# Designing a nanobody against methionyl-tRNA formyltransferase

The target is bacterial methionyl-tRNA formyltransferase, possibly just one domain of it. Its site spans strand residues including A51–S54 and Q73, a loop bearing E69 and F70, and the helical residues F25 and R29.

Target sequence: MATYEGWCKADDVQVKWEENTSTVFNMIRGADPQPGANTTFNGTKLSLYDAAASSDNTAIPGTVISIGEFGIQISTGDGAVNIGRVRESGSGKVTSSEWAESVGLAVGDLLGT

Starting nanobody: EVQLVESGGGLVQPGGSLRLSCAASGFTFSNYAMAWFRQAPGKEREFVAESLSRGSNFYGASVVGRFTMSRDDSKNTVYLQMNSLRAEDTAVYYCAASKLRTTGGSPAYWGQGTLVTVSS

The predicted pose of the binder on its target:
Amino acid sequence: MATYEGWCKADDVQVKWEENTSTVFNMIRGADPQPGANTTFNGTKLSLYDAAASSDNTAIPGTVISIGEFGIQISTGDGAVNIGRVRESGSGKVTSSEWAESVGLAVGDLLGT
Amino acid sequence: EVQLVESGGGLVQPGGSLRLSCAASGFTFSNYAMAWFRQAPGKEREFVAESLSRGSNFYGASVVGRFTMSRDDSKNTVYLQMNSLRAEDTAVYYCAASKLRTTGGSPAYWGQGTLVTVSS
């Protein structure tokens, strides 16, 4: 009888890079593999997978601080996370290295933009 | 030619400690991200730890707080100190290296692995 009206809130798993590392890391890990925590780059939404955490010093939250075969590393409010794989909408998961090459990602670029 | 040679694996009891080493040659060590991965039988390879340079270390959730990675660029060697070992840490541990770049990725080089067995 009752048609379930959507309870789902849009964007509940959007990463806020200014939050501390444990919050960001746990959101990404908790949403892996479904629905996938998300961020943006140049207006394109992507989901984030295979997170690892560091308590080491950071740049401005959301800043790409390293790009490599083992992942891309992104500053948080008090540390950093490494992201091993990503997915753009309408695509499959790819390594962060492959994605970074495809979009021309550079150290110093800002995610969440 | 790039070579990575792991050593230090062995049999250890739960709660024990073990230190792995990876000797690297064939490249300028300070230009590389160094990492440890592990693979248990029947499981996917799992990220364990990564060191970009001195002071920048990342750890997987299953090992954070128990494992410490270090690197000695003057000896082209990385280490993985494993404390509070558990049965689920049993795996072949691989050293890996990838050149650091300002854009894009680089191919990774892998060692042959060293077996760690944690058992009573």
């Amino acid at each position: 009888m009752a048609t379930y009206e959507g309870w789902c809130k849009a964007d509940d798993v959007q990463v806020k890079w200014e939050e501390n590392t444990s919050t960001v890391f746990n959101m990404i890990r908790g949403a892996d593999p479904q629905p996938g925590a998300n961020t943006t780059f140049n207006g394109t939404k992507l989901s984030l997978y295979d997170a690892a955490a560091s308590s080491d010093n950071t740049a401005i939250p959301g800043t790409v601080i390293s790009i490599g075969e083992f992942g891309i590393q992104i500053s948080t409010g008090d540390g950093a996370v490494n992201i091993g794989r990503v997915r753009e909408s309408g695509s499959g998961k790819v390594t962060s290295s492959e994605w970074a090459e495809s979009v021309g990602l550079a150290v110093g670029d800002l995610l969440g933009t | 030619e790039v070579q990575l040679v792991e050593s230090g694996g062995g049999l250890v009891q739960p709660g024990g400690s073990l230190r792995l080493s990876c000797a690297a040659s064939g490249f300028t060590f300070s230009n590389y991200a160094m990492a440890w991965f592990r693979q248990a039988p029947g499981k996917e390879r799992e990220f364990v730890a990564e060191s970009l340079s001195r002071g920048s270390n990342f750890y997987g959730a299953s090992v954070v707080g128990r494992f410490t990675m270090s690197r000695d660029d003057s000896k082209n060697t990385v280490y993985l100190q494993m404390n509070s070992l558990r049965a689920e840490d049993t795996a072949v541990y691989y050293c890996a290296a990838s050149k650091l770049r300002t854009t894009g990725g680089s191919p990774a080089y892998w060692g042959q692995g060293t077996l760690v067995t944690v058992s009573s």

Numbering runs sequentially along each chain, without an antibody scheme. All structures are models, and the outcomes are predictions drawn from them rather than measurements. Each variant is compared with the parent sequence, the best design so far.

## L52->M/S56->N/N57->T

How do these CDR2 substitutions fare? They are predicted to stabilize the complex and enter the parent sequence. Binder M52 keeps leucine's packing on target Q73 but loses target S66. Binder N56 packs on target S54 instead of hydrogen bonding to target D56, while position 57 keeps its backbone bond to target S54. These exchanges do not clearly explain the gain.

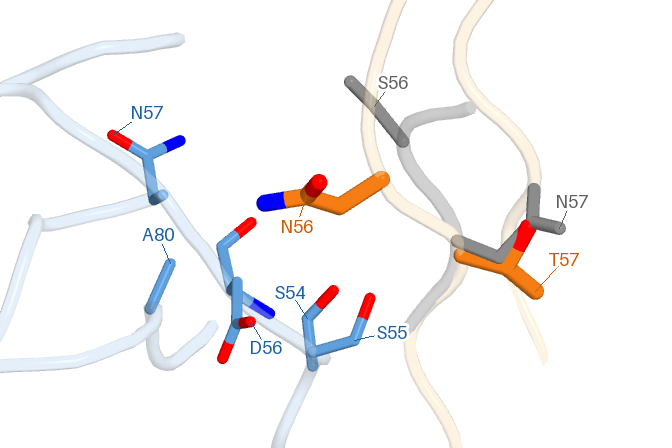
S56->N/N57->T near target S54 and D56, with old side chains gray, new ones orange and target residues blue. In every panel, a dashed line is a polar contact in that particular model; the discussion ignores those that don't recur across predictions.

## Y59->G/S98->M

What follows from shrinking one side chain and enlarging another? The pair is predicted to be very harmful, leaving no reliable binding pose. In the parent, binder Y59 bonds backbone to backbone with target A53, and binder S98 rests against target F70. Glycine may loosen the strand, or methionine may crowd the ring.

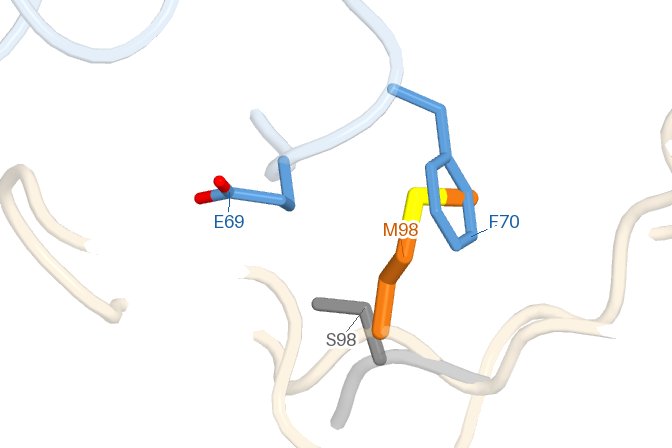
S98->M overlaid on the parent's pose, beside target E69 and F70.

## S98->L/S106->T

Do branched side chains suit CDR3 here? These are predicted to destabilize the complex severely, and no dependable pose emerges. Parent S106 only grazes target E69, whereas parent S98 lies against target F70, so leucine's bulk is a plausible but unproven cause.

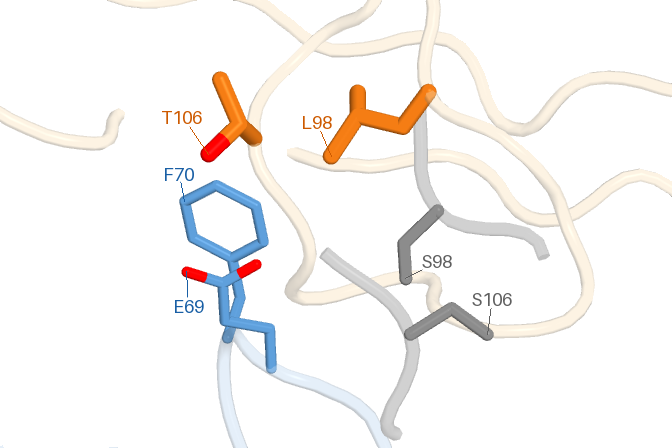
S98->L/S106->T beside target E69 and F70.

## M52->Y/A96->W

What do two aromatic rings bring? The prediction is strongly harmful, with the binder's placement uncertain. Parent M52 contacts target Q73, and parent A96 contacts target F70. Tryptophan probably needs far more room than alanine occupies, though tyrosine may contribute too.

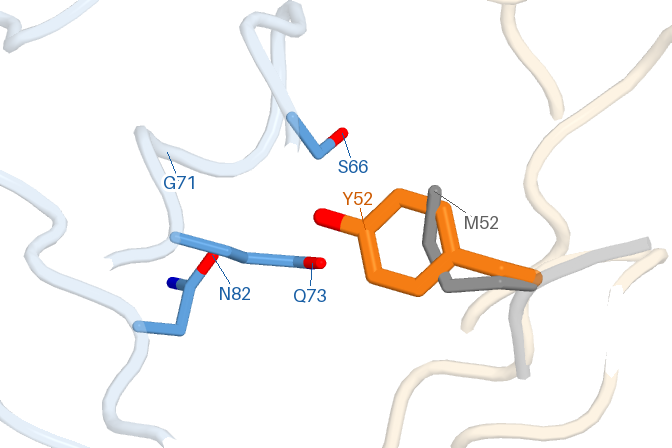
M52->Y overlaid on the parent's pose, near target S66, Q73 and N82.

## L100->E/T102->R

How does adding opposite charges to CDR3 turn out? It is predicted to stabilize the complex greatly, and both substitutions are carried forward. Binder position 100 has no persistent target contact either way, and R102 merely brushes target V107, giving up threonine's backbone bond. Binder S98 gains packing on target E69, while binder T103 and A108 lose target A106 and E69, respectively. The loop may settle differently, but the contacts leave the large gain unexplained.

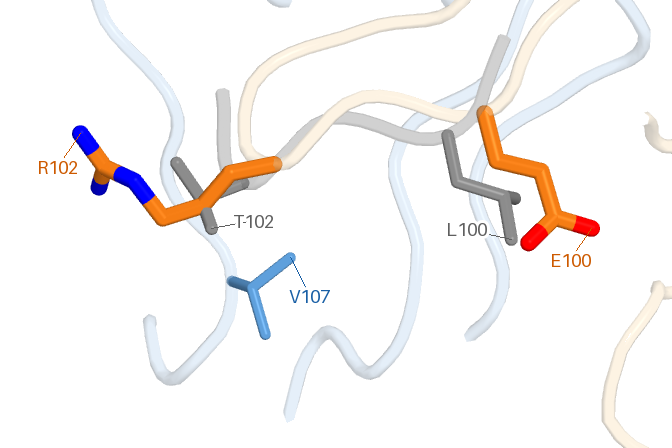
L100->E/T102->R with target V107.

## A35->F/F58->M/S106->K

What happens when one phenylalanine arrives and another leaves? With the added lysine, this is predicted to be highly harmful, and no credible pose remains. Parent A35 touches target F70, parent F58 covers target A52–S54, Q73 and A80–N82, and parent S106 skims target E69. Crowding at 35 or losing the flat ring at 58 could each be responsible.

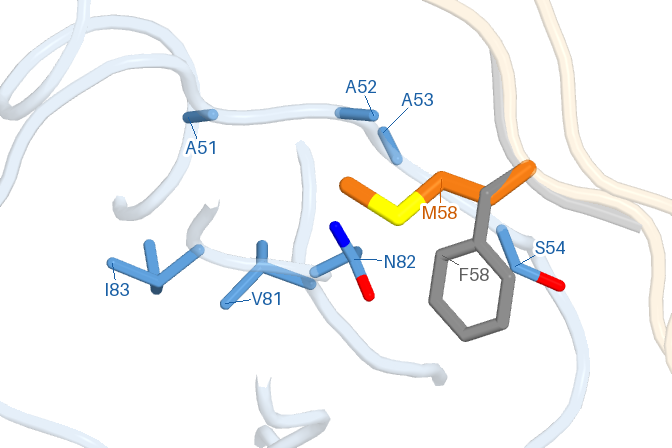
F58->M overlaid on the parent's pose, near target A51–S54 and V81–I83.

## M52->L/N56->I/S98->K

How do two aliphatic residues and a lysine perform? They are predicted to destabilize the complex sharply, leaving its arrangement unresolved. Parent M52 meets target Q73, N56 meets target D56, and S98 meets target E69 and F70. Leucine is accommodated in the starting design, so suspicion falls on isoleucine beside an acid, or on lysine's length.

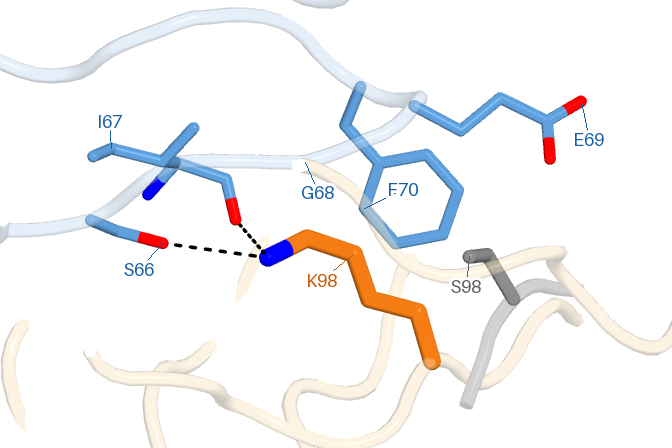
S98->K near target S66–F70.

## G105->Y/S106->N

What comes of replacing a loop glycine with tyrosine? Together with S106->N, it is predicted to be very harmful. Where glycine only skims the target, binder Y105 hydrogen bonds to target E69 and packs on target E69 and S97. Binder position 106 stays marginal. Binder T103 and A108 regain their earlier contacts, but S98 loses target E69. Additional contacts do not guarantee a better prediction.

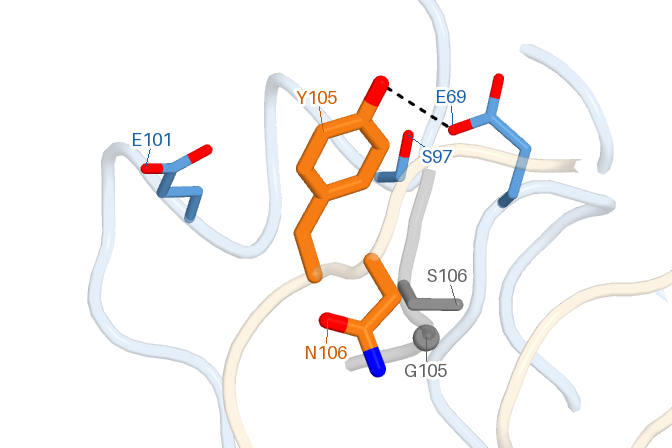
G105->Y/S106->N near target E69 and S97, with the parent overlaid on the new pose.

## A33->Y/G55->W/G105->L

How does enlarging a residue in each CDR fare? Strong destabilization is predicted, without a trustworthy pose. Parent A33 contacts target F70, while parent G55 and G105 graze target D56 and I67–E69, respectively. Tyrosine may obstruct F70, and replacing glycines may restrict the loops.

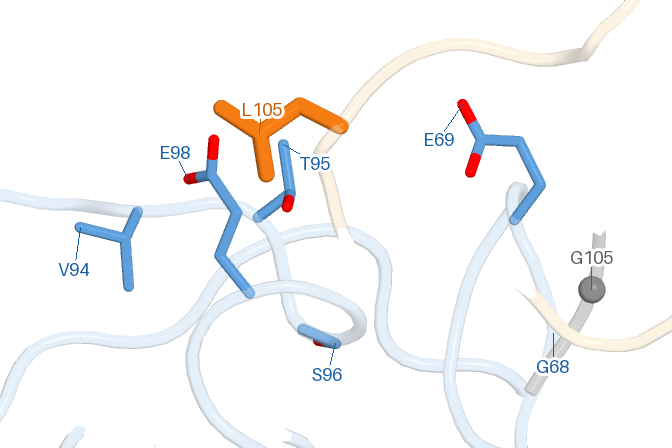
G105->L overlaid on the parent's pose, near target G68, E69 and V94–S96.

## N56->Q/S106->W

What about a longer amide and a tryptophan? The combination is predicted to be strongly harmful. Binder Q56 still packs on target D56, and W106 hardly reaches target E69. Elsewhere, binder R102 gains a backbone bond to target V107, and A108 replaces S98 against target E69. This suggests a less favorable CDR3 arrangement.

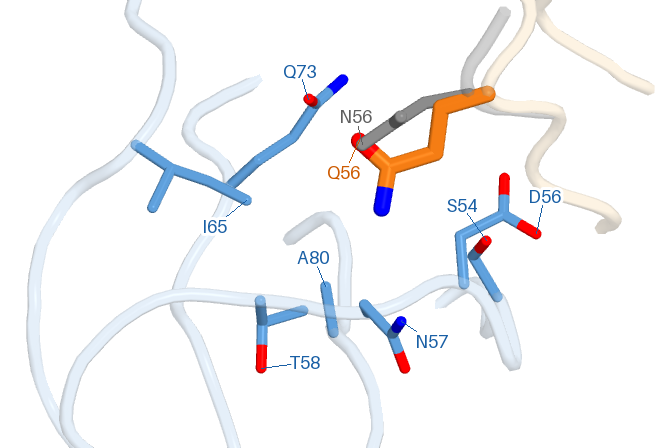
N56->Q near target S54, D56 and Q73.

## G104->T/A108->D

What do these polar CDR3 substitutions do? They are predicted to destabilize the complex greatly, and the pose becomes uncertain. Parent G104 brushes target I67 and G68, and parent A108 packs on target F70. Aspartate would put a negative charge beside that nonpolar ring and near acidic target E69, a likely penalty.

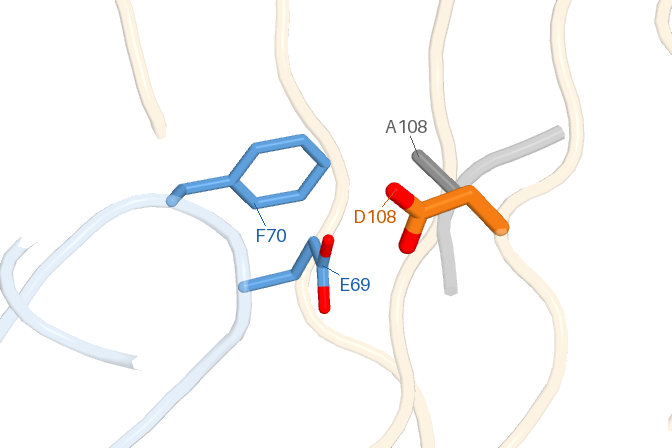
A108->D beside target E69 and F70.

## R54->S/G55->N

How do two small polar residues in CDR2 fare? They are predicted to be helpful and join the parent sequence. Neither holds a lasting target contact, and glycine's faint touch on target D56 disappears. Neighboring binder N56, however, gains a hydrogen bond to target S54, so the benefit may come indirectly through loop shape.

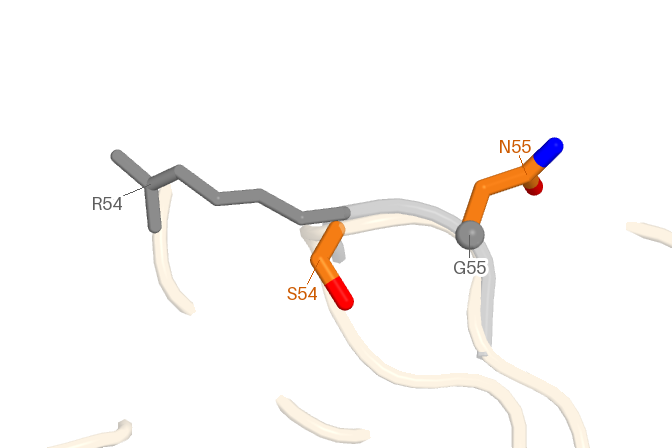
R54->S/G55->N, with no target residue close enough to draw.

## R102->D/G104->M

What results from reversing a charge and replacing a glycine? The pair is predicted to destabilize the complex. Binder D102 keeps arginine's light touch on target I67 but loses target V107, and M104 loses glycine's slight contacts with target I67 and G68. Such small losses offer little explanation.

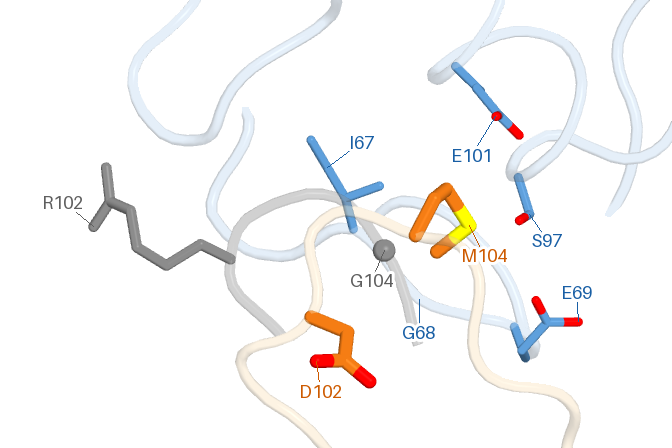
R102->D/G104->M near target I67–E69.

## R102->G/G105->L

What if the glycine moves from 105 to 102? This variant is predicted to be harmful. Binder G102 makes no stable target contact, and L105 packs on target S97 instead of skimming target I67–E69. The salt bridge between binder E44 and target R85 also disappears, which may contribute.

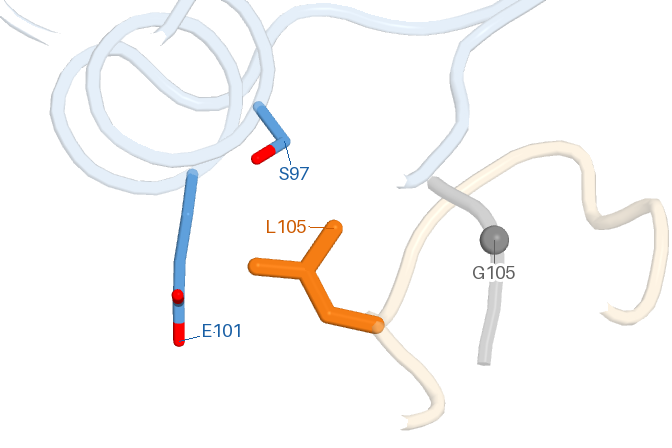
G105->L near target S97 and E101, with the parent overlaid on the new pose.

## A35->G/N55->E/Y59->L

How do these CDR1 and CDR2 substitutions combine? They are predicted to be very harmful. Binder G35 loses most of alanine's contact with target F70, suggesting that the methyl group fills useful space. Binder position 55 remains off the target, and L59 keeps the backbone bond to target A53. Binder R102, T103 and A108 gain contacts, but S98 again loses target E69.

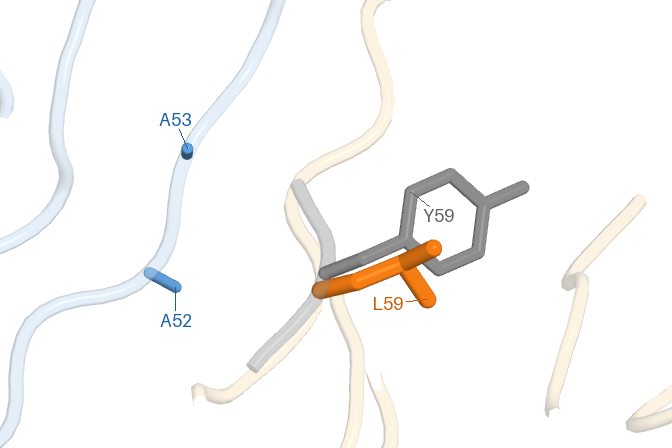
Y59->L beside target A52 and A53.

## E50->D/N55->R/Y59->G

What follows a shorter acid, an arginine and a glycine in CDR2? Severe destabilization is predicted, with a different pose. Parent E50 packs on target F70 and hydrogen bonds to target Q73. Binder D50 instead packs on target G68–F70 and bonds to the backbone of target E69 and F70. Binder G59 loses the bond to target A53, and position 55 still lacks contact. Aspartate may be too short to reach target Q73.

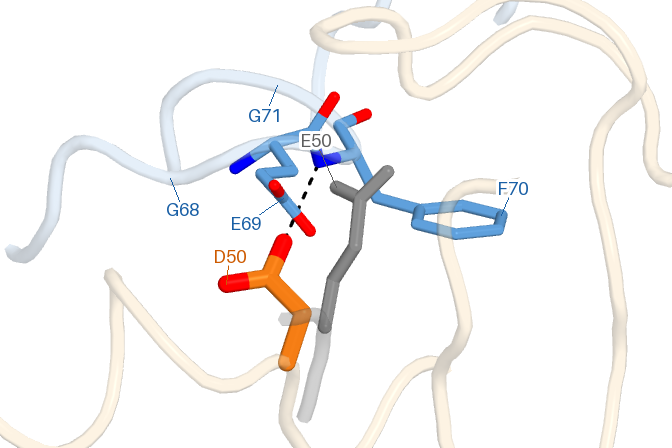
E50->D near target G68–G71, with the parent overlaid on the new pose.

## F58->Y/G104->E

What do an extra hydroxyl and a new acid bring? They are predicted to be highly harmful, with no convincing pose. The patch beneath parent F58 may lack room for a hydroxyl. Alternatively, glutamate at 104, where glycine brushes target I67 and G68, may be repelled by target E69.

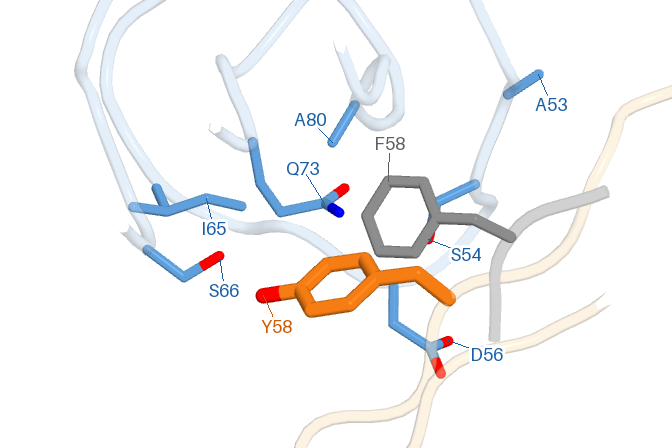
F58->Y near target A53, S54, Q73 and A80.

## What this target wants

The best design carries L52->M/R54->S/G55->N/S56->N/N57->T/L100->E/T102->R. It is predicted to stabilize the complex far more than the starting nanobody, and its interface is modeled with confidence.

Final nanobody: EVQLVESGGGLVQPGGSLRLSCAASGFTFSNYAMAWFRQAPGKEREFVAESMSSNNTFYGASVVGRFTMSRDDSKNTVYLQMNSLRAEDTAVYYCAASKERRTGGSPAYWGQGTLVTVSS

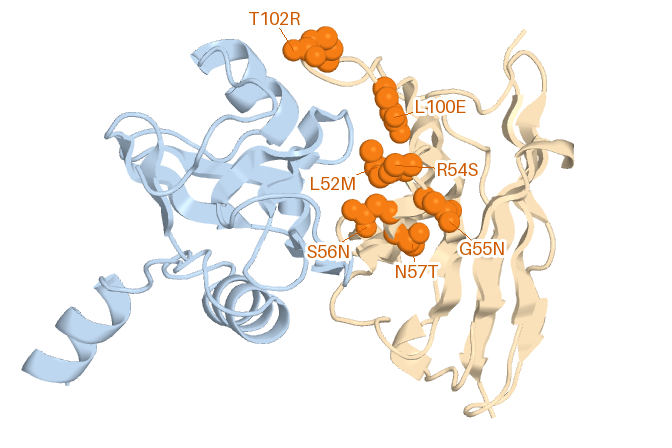
The final complex, with the target pale blue, the binder pale orange and the substituted side chains as orange spheres.

Because every variant combines substitutions, preferences at single positions remain inferences. The predictions favor a snug pocket around target F70, lined by binder F37, E50 and the small A33, A35, A96, S98 and A108. They favor phenylalanine at binder 58 across the target's strands, glutamate at 50 reaching target Q73, methionine at 52 beside it, and asparagine at 56 bonding to target S54. Binder T57 and Y59 supply backbone bonds to target S54 and A53. In the framework, binder F47 packs on target A52, A61 on target F25 and R29, and E44 pairs with target R85.

At the margins, the predictions favor binder S54 with N55, and E100 with R102, although these barely meet the target, if at all. They disfavor variants that add bulk or charge around target F70, shrink binder A35 or E50, or replace binder F58, Y59, G104, G105 or S106, even when new contacts appear.